A lysine on a helix lends its positive charge to the binding site on this target, a PepSY domain-containing protein from Elstera. The binder is a nanobody, numbered sequentially along its chain. All structures and outcomes here come from computation, and none from experiment.

Target sequence: MLRFASAALALTLIAGGASAATLCKPAATPVSEDSVREMLTGKGYKDLKFGKDDGCMEAKGHNAAGKRVEIYIDPANGQIVKVKGE

Starting nanobody: QVQLQESGGGLVQAGGSLRLSCAASGNISSIDSMGWYRQAPGKEREFVAGIVGSVTFYADSVKGRFTISRDNAKNTVYLQMNSLKPEDTAVYYCAASDYRRGPFYWGQGTQVTVSS

The predicted pose of the binder on its target:
Amino acid sequence: MLRFASAALALTLIAGGASAATLCKPAATPVSEDSVREMLTGKGYKDLKFGKDDGCMEAKGHNAAGKRVEIYIDPANGQIVKVKGE
Amino acid sequence: QVQLQESGGGLVQAGGSLRLSCAASGNISSIDSMGWYRQAPGKEREFVAGIVGSVTFYADSVKGRFTISRDNAKNTVYLQMNSLKPEDTAVYYCAASDYRRGPFYWGQGTQVTVSS
């Protein structure tokens, strides 16, 4: 078993099994929305509305250039895992 | 290529403190976030603490006891571990990642053992 938890933390998307796998593994005790908002605001994102999608915390809003974005955050650690719209 | 070097692990009695350090070197401009993970024998590696810019994140099990901080001039992150418990015994790994989802960079790990 590898010490790098690439299979435990990383996306375990299986080709052909997309309906059975999610982008993020849901967390029993997710990081706070306020901390994620502060982090995203510090990166220049604005107008943020939070939700859940694909096992992830999802933030919808605009980047610094004003383009609409959807930001997917791993609820276990606050890492950005995907950004749509940039 | 980024290299991460942990230090500061060791043996400590319950209730004690340790401070871990992780120095990053190499192509560090690609790093967006740094943090600490831990793995106890027979368990999955779990998130402990992370820092992105000035914003910190903590696993629920360590909130109030552990503090992550960063010295950007030295490209070093620290984990101050107070009020240590036997259940904190693990190999602690420093991790770094880029803005989106790039390769995670990992240190070799440092053992922390908390005796009762």

Each variant is built on the running best and compared with it. Substitutions are always in the binder, and the residues they contact are the target's.

In CDR3, arginine 100 hydrogen-bonds to the Val83 backbone, while proline 103 has no steady contact. Is changing arginine 100 to lysine and proline 103 to isoleucine enhancing, neutral or detrimental for affinity?

Prediction: Enhancing, and both carry forward. Neither new residue holds a steady contact. The pose shifts, bringing binder Val52 against Gln79 and binder Tyr99 against Ile80, but hydrogen bonds to Val83, Gln79 and Tyr45 are lost. The contacts do not clearly explain the gain.

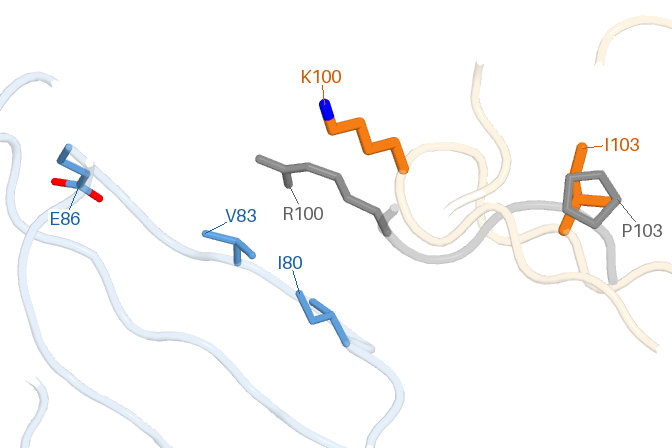
Arginine 100 to lysine and proline 103 to isoleucine, with old side chains gray, new ones orange, and target Ile80, Val83 and Glu86 blue. Each close-up shows one of several predicted models, with close polar atoms joined by dashes; a bond that most other predictions lack is treated as absent in the text.

Aspartate 32 in CDR1 forms a salt bridge with Lys43. Would you expect aspartate 32 to serine to help engagement?

Prediction: No, it should hinder it greatly. The model cannot place the binder reliably, plausibly because Lys43 loses its acidic partner.

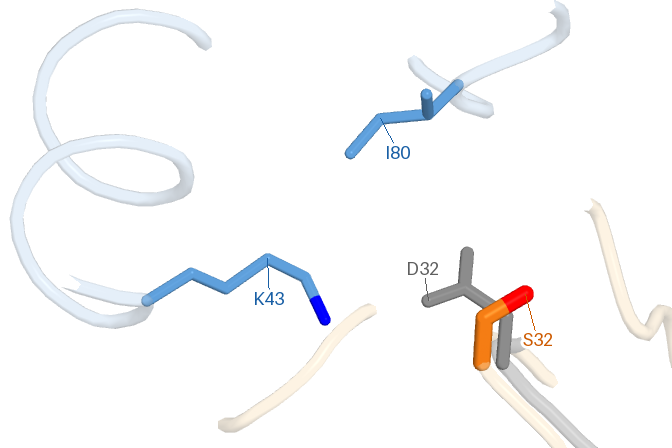
Aspartate 32 to serine, with target Lys43 and Ile80.

Valine 55 in CDR2 rests against Glu38 and Met39; arginine 101 in CDR3 has no steady partner. Is changing both to leucine beneficial?

Prediction: No, it is strongly detrimental. No dependable pose emerges. Leucine may fit the helix less well than valine, but either substitution could be responsible.

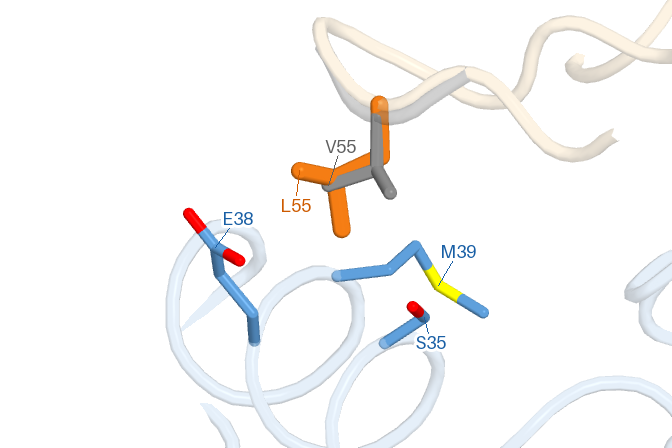
Valine 55 to leucine, with target Ser35, Glu38 and Met39.

Serine 30 in CDR1 makes no lasting contact. How does the serine 30 to glycine variant fare?

Prediction: It fares better and becomes the running best. Glycine makes no lasting contact either, so any benefit is probably indirect, perhaps through a more flexible loop.

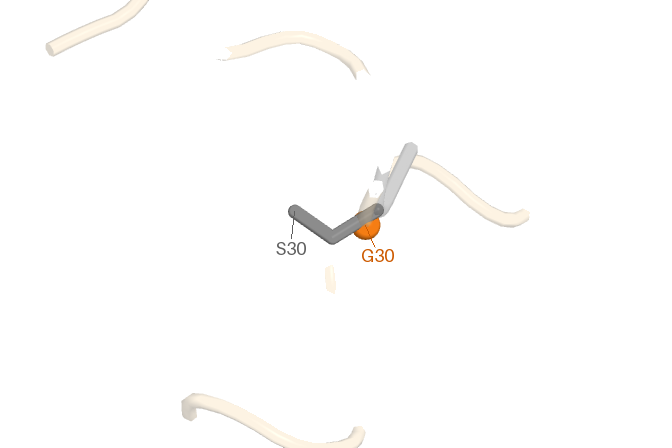
Serine 30 to glycine, with no target residue near enough to draw.

Aspartate 32 pairs with Lys43, while serine 54 in CDR2 lacks a steady contact. How would you classify aspartate 32 to serine together with serine 54 to valine?

Prediction: Strongly detrimental. The binder's placement is uncertain, as with Ser32 alone, so valine apparently cannot make up for the missing charge.

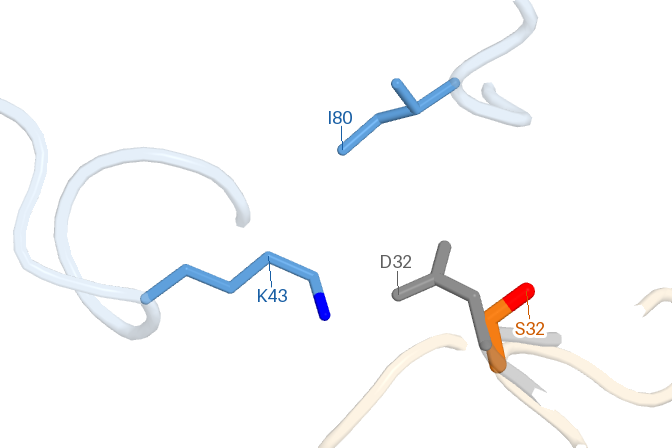
Aspartate 32 to serine, with target Lys43 and Ile80.

Should aspartate 32 to asparagine, again at the Lys43 salt bridge, help engagement?

Prediction: No, it should hinder it greatly. Asn32 has no steady contact, although binder Phe104 settles against Gln79. Asparagine keeps aspartate's shape, which suggests that charge is what matters.

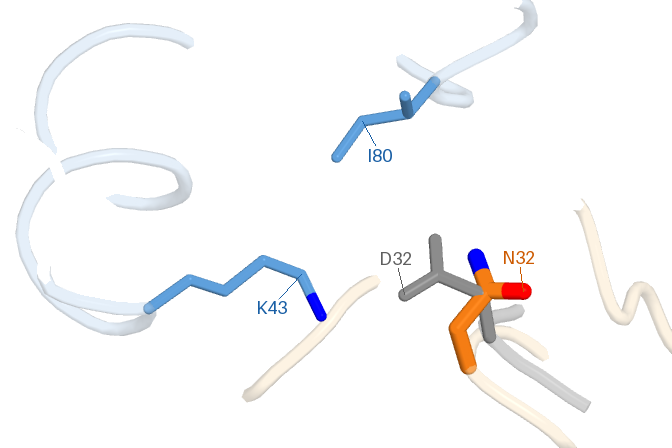
Aspartate 32 to asparagine, with target Lys43 and Ile80.

Serine 33 in CDR1 hydrogen-bonds to Gln79, which phenylalanine 104 in CDR3 grazes. Phenylalanine 57 in CDR2 covers Val31, Ser35, Val36, Asn77 and Gly78. Is it beneficial to combine serine 33 to tryptophan, phenylalanine 57 to leucine and phenylalanine 104 to tyrosine?

Prediction: No, it is strongly detrimental. Trp33 lies against Gln79 and bonds to the Asn77 backbone, and Tyr104 only skims the target. Leu57 reaches just Val31. Losing the broad aromatic contact is a likely contributor, though it is not tested alone.

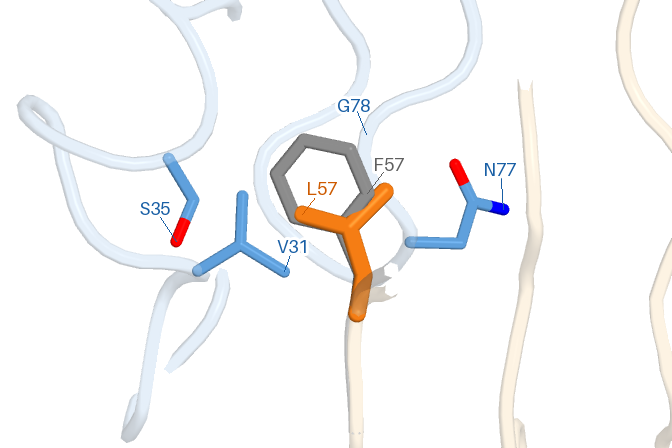
Phenylalanine 57 to leucine, the old binder overlaid on the new pose, with target Val31, Ser35, Asn77 and Gly78.

Serine 97 in CDR3 brushes Gln79. How does the serine 97 to aspartate variant compare?

Prediction: It fares far worse. Asp97 still only brushes Gln79, and binder Ser33 loses its hydrogen bond there. A charge without a partner may disturb this polar patch.

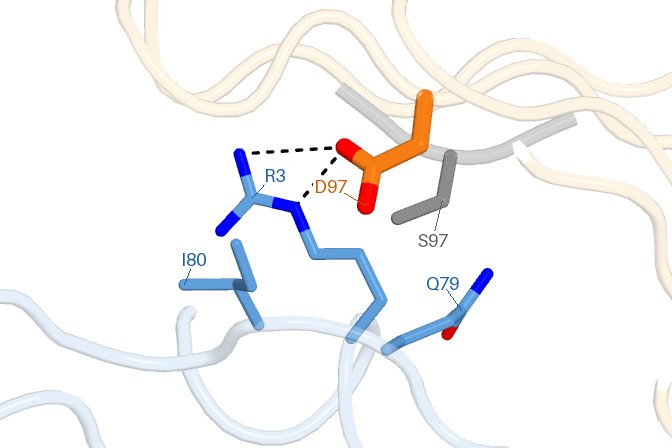
Serine 97 to aspartate, with target Arg3, Gln79 and Ile80.

Aspartate 32 bridges to Lys43, and phenylalanine 104 lightly touches Gln79. What is the effect on affinity of aspartate 32 to asparagine plus phenylalanine 104 to arginine?

Prediction: Strongly detrimental. Arg104 and binder Ser97 both gain hydrogen bonds to Gln79, but these seem unable to replace the lost salt bridge.

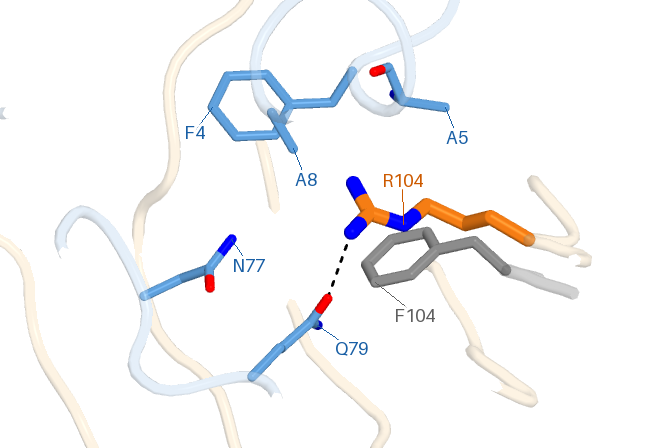
Phenylalanine 104 to arginine, with target residues including Asn77 and Gln79.

Serine 33 bonds to Gln79, and valine 55 nestles against Ser35, Glu38 and Met39. Would serine 33 to asparagine with valine 55 to lysine help?

Prediction: No, the pair should greatly hinder engagement. No convincing pose is found. Despite nearby Glu38, a long charged chain may suit this spot poorly, though Asn33 could also account for the result.

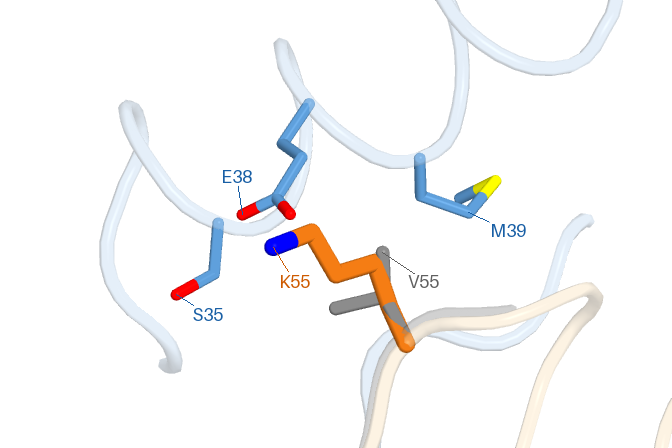
Valine 55 to lysine, overlaid on the earlier pose, with target Ser35, Glu38 and Met39.

Aspartate 32 holds Lys43, while valine 55 and phenylalanine 57 lie against the helix and neighboring loops. Are aspartate 32 to tyrosine, valine 55 to arginine and phenylalanine 57 to asparagine beneficial together?

Prediction: No, they are strongly detrimental. The binder adopts a different pose, with Tyr32 bonding to Thr22, Arg55 pairing with Asp54, and Asn57 against Lys82. Removing the acid and the hydrophobic contacts together probably undermines the original fit.

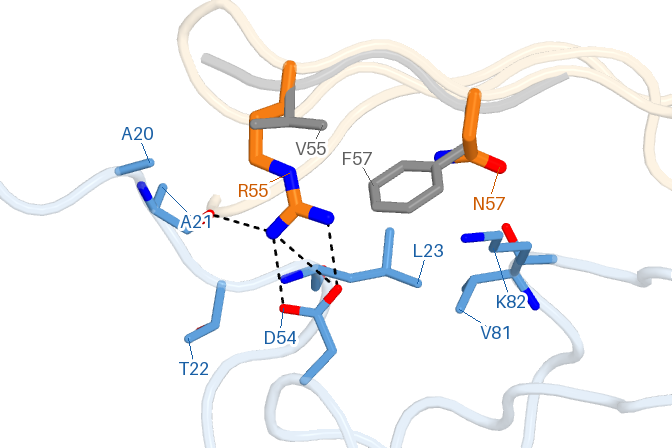
Phenylalanine 57 to asparagine and valine 55 to arginine, the old binder overlaid on the new pose, with target residues including Ala21, Asp54 and Lys82.

Serine 33 hydrogen-bonds to Gln79. How does serine 33 to asparagine fare by itself?

Prediction: Far worse. Asn33 merely grazes Gln79 and Ile80, suggesting that the shorter serine is better placed to make the bond.

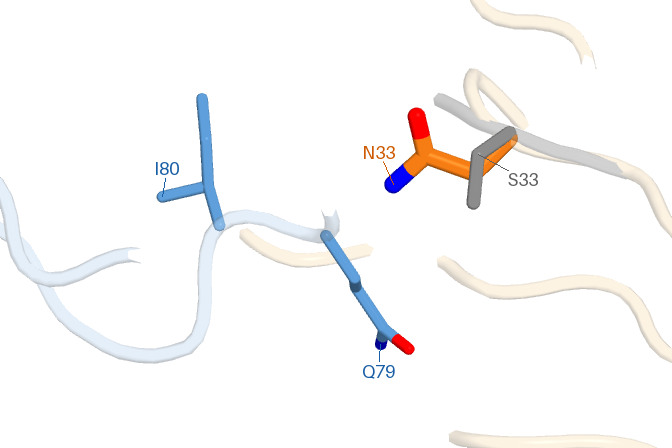
Serine 33 to asparagine, the old binder overlaid on the new pose, with target Gln79 and Ile80.

Aspartate 32 pairs with Lys43, valine 52 in CDR2 contacts Met39 and Gln79, and serine 97 skims Gln79. How would you classify aspartate 32 to serine, valine 52 to aspartate and serine 97 to asparagine together?

Prediction: Enhancing, and all three carry forward. Asp52 takes over the Lys43 salt bridge and still contacts Met39, which probably explains why Ser32 is now tolerated. Asn97, a neutral amide, hydrogen-bonds to Gln79 and the Ile80 backbone, and binder Tyr99 regains its bond to Tyr45. No single substitution can be credited with the gain.

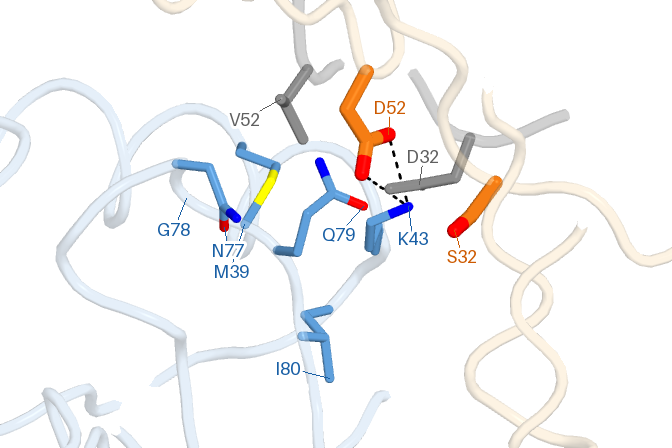
Valine 52 to aspartate and aspartate 32 to serine, with target residues including Met39, Lys43 and Gln79.

Valine 55 still sits against Ser35, Glu38 and Met39. Would you expect valine 55 to proline to help?

Prediction: No, it should greatly hinder engagement. The pose becomes unreliable, perhaps because proline constrains the CDR2 backbone and spoils its fit to the helix.

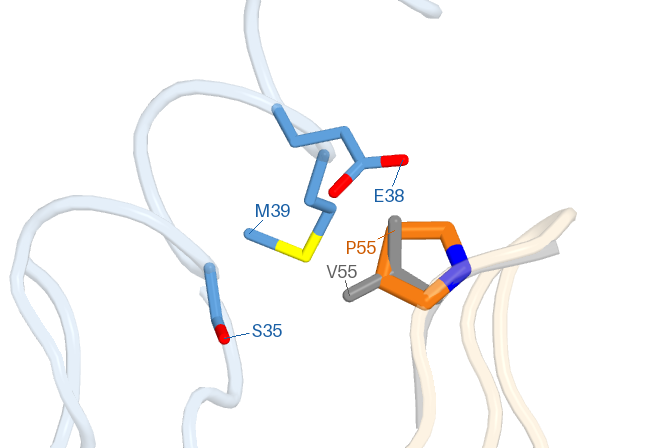
Valine 55 to proline, overlaid on the earlier pose, with target Ser35, Glu38 and Met39.

Serine 32 grazes Lys43, phenylalanine 104 now leans on Gln79, and tyrosine 105 in CDR3 has no steady contact. Is it beneficial to combine serine 32 to leucine, phenylalanine 104 to leucine and tyrosine 105 to tryptophan?

Prediction: No, it is strongly detrimental. None of the new residues makes firm contact. Binder Ser33 and Asn97 lose their bonds to Gln79, and binder Tyr99 its bond to Tyr45, which may explain the decline.

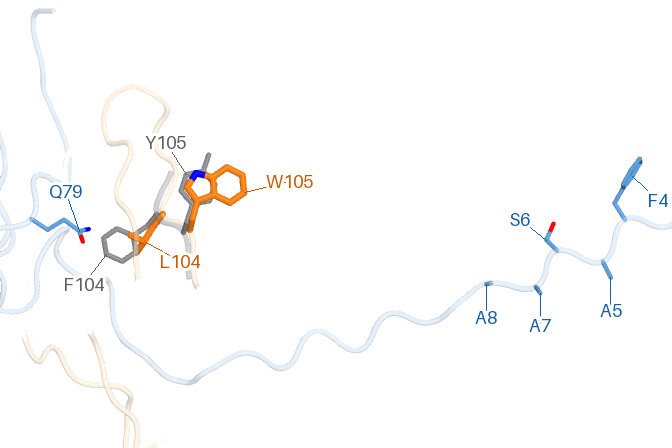
Phenylalanine 104 to leucine and tyrosine 105 to tryptophan, with target residues including Phe4, Ala5 and Gln79.

Tyrosine 99 in CDR3 lies against Lys43, Ile80 and Val83 and hydrogen-bonds to Tyr45. How does the tyrosine 99 to tryptophan variant fare?

Prediction: It fares worse. Trp99 keeps Ile80 and Val83 but loses Lys43 and the Tyr45 bond, suggesting that tyrosine's hydroxyl and smaller ring suit this spot.

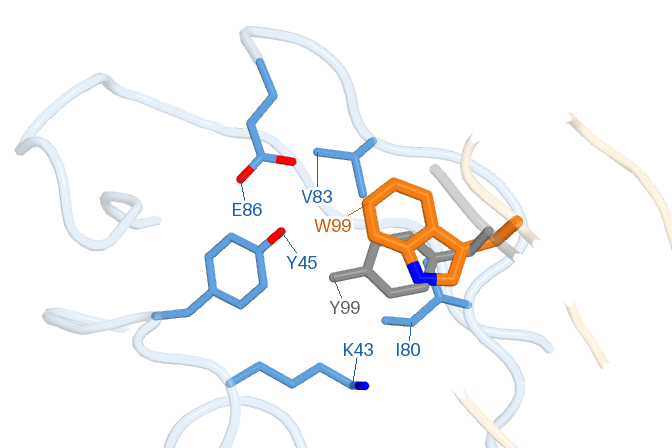
Tyrosine 99 to tryptophan, with target residues including Lys43, Tyr45, Ile80 and Val83.

The best design overall carries Gly30, Ser32, Asp52, Asn97, Lys100 and Ile103. It is predicted to bind far better than the starting nanobody, with a confidently modelled interface.

Final nanobody: QVQLQESGGGLVQAGGSLRLSCAASGNISGISSMGWYRQAPGKEREFVAGIDGSVTFYADSVKGRFTISRDNAKNTVYLQMNSLKPEDTAVYYCAANDYKRGIFYWGQGTQVTVSS

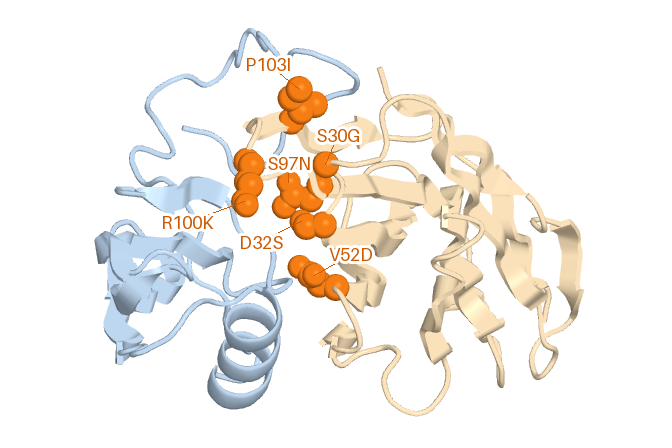
The final complex, with the target pale blue, the binder pale orange, and side chains that differ from the start as orange spheres.

The predictions favor an acidic partner for target Lys43, supplied from binder position 32 or, in the best design, 52. Around target Gln79 they favor neutral hydrogen bonders, a small serine at 33 and asparagine at 97. Along the helix bearing target Met39 they favor compact Val55 and aromatic Phe57, while binder Tyr99 combines packing with a bond to target Tyr45. The unchanged framework completes the interface, with Tyr37 and Phe47 meeting target Asn77, Glu44 pairing with target Lys25, and Asp60 touching target Thr29.

The predictions argue against leaving target Lys43 without an acid, enlarging binder Ser33, or placing aspartate at 97, proline at 55 or tryptophan at 99. Longer side chains at 55 and nonaromatic ones at 57 also look unfavorable, though they are tested only alongside other substitutions.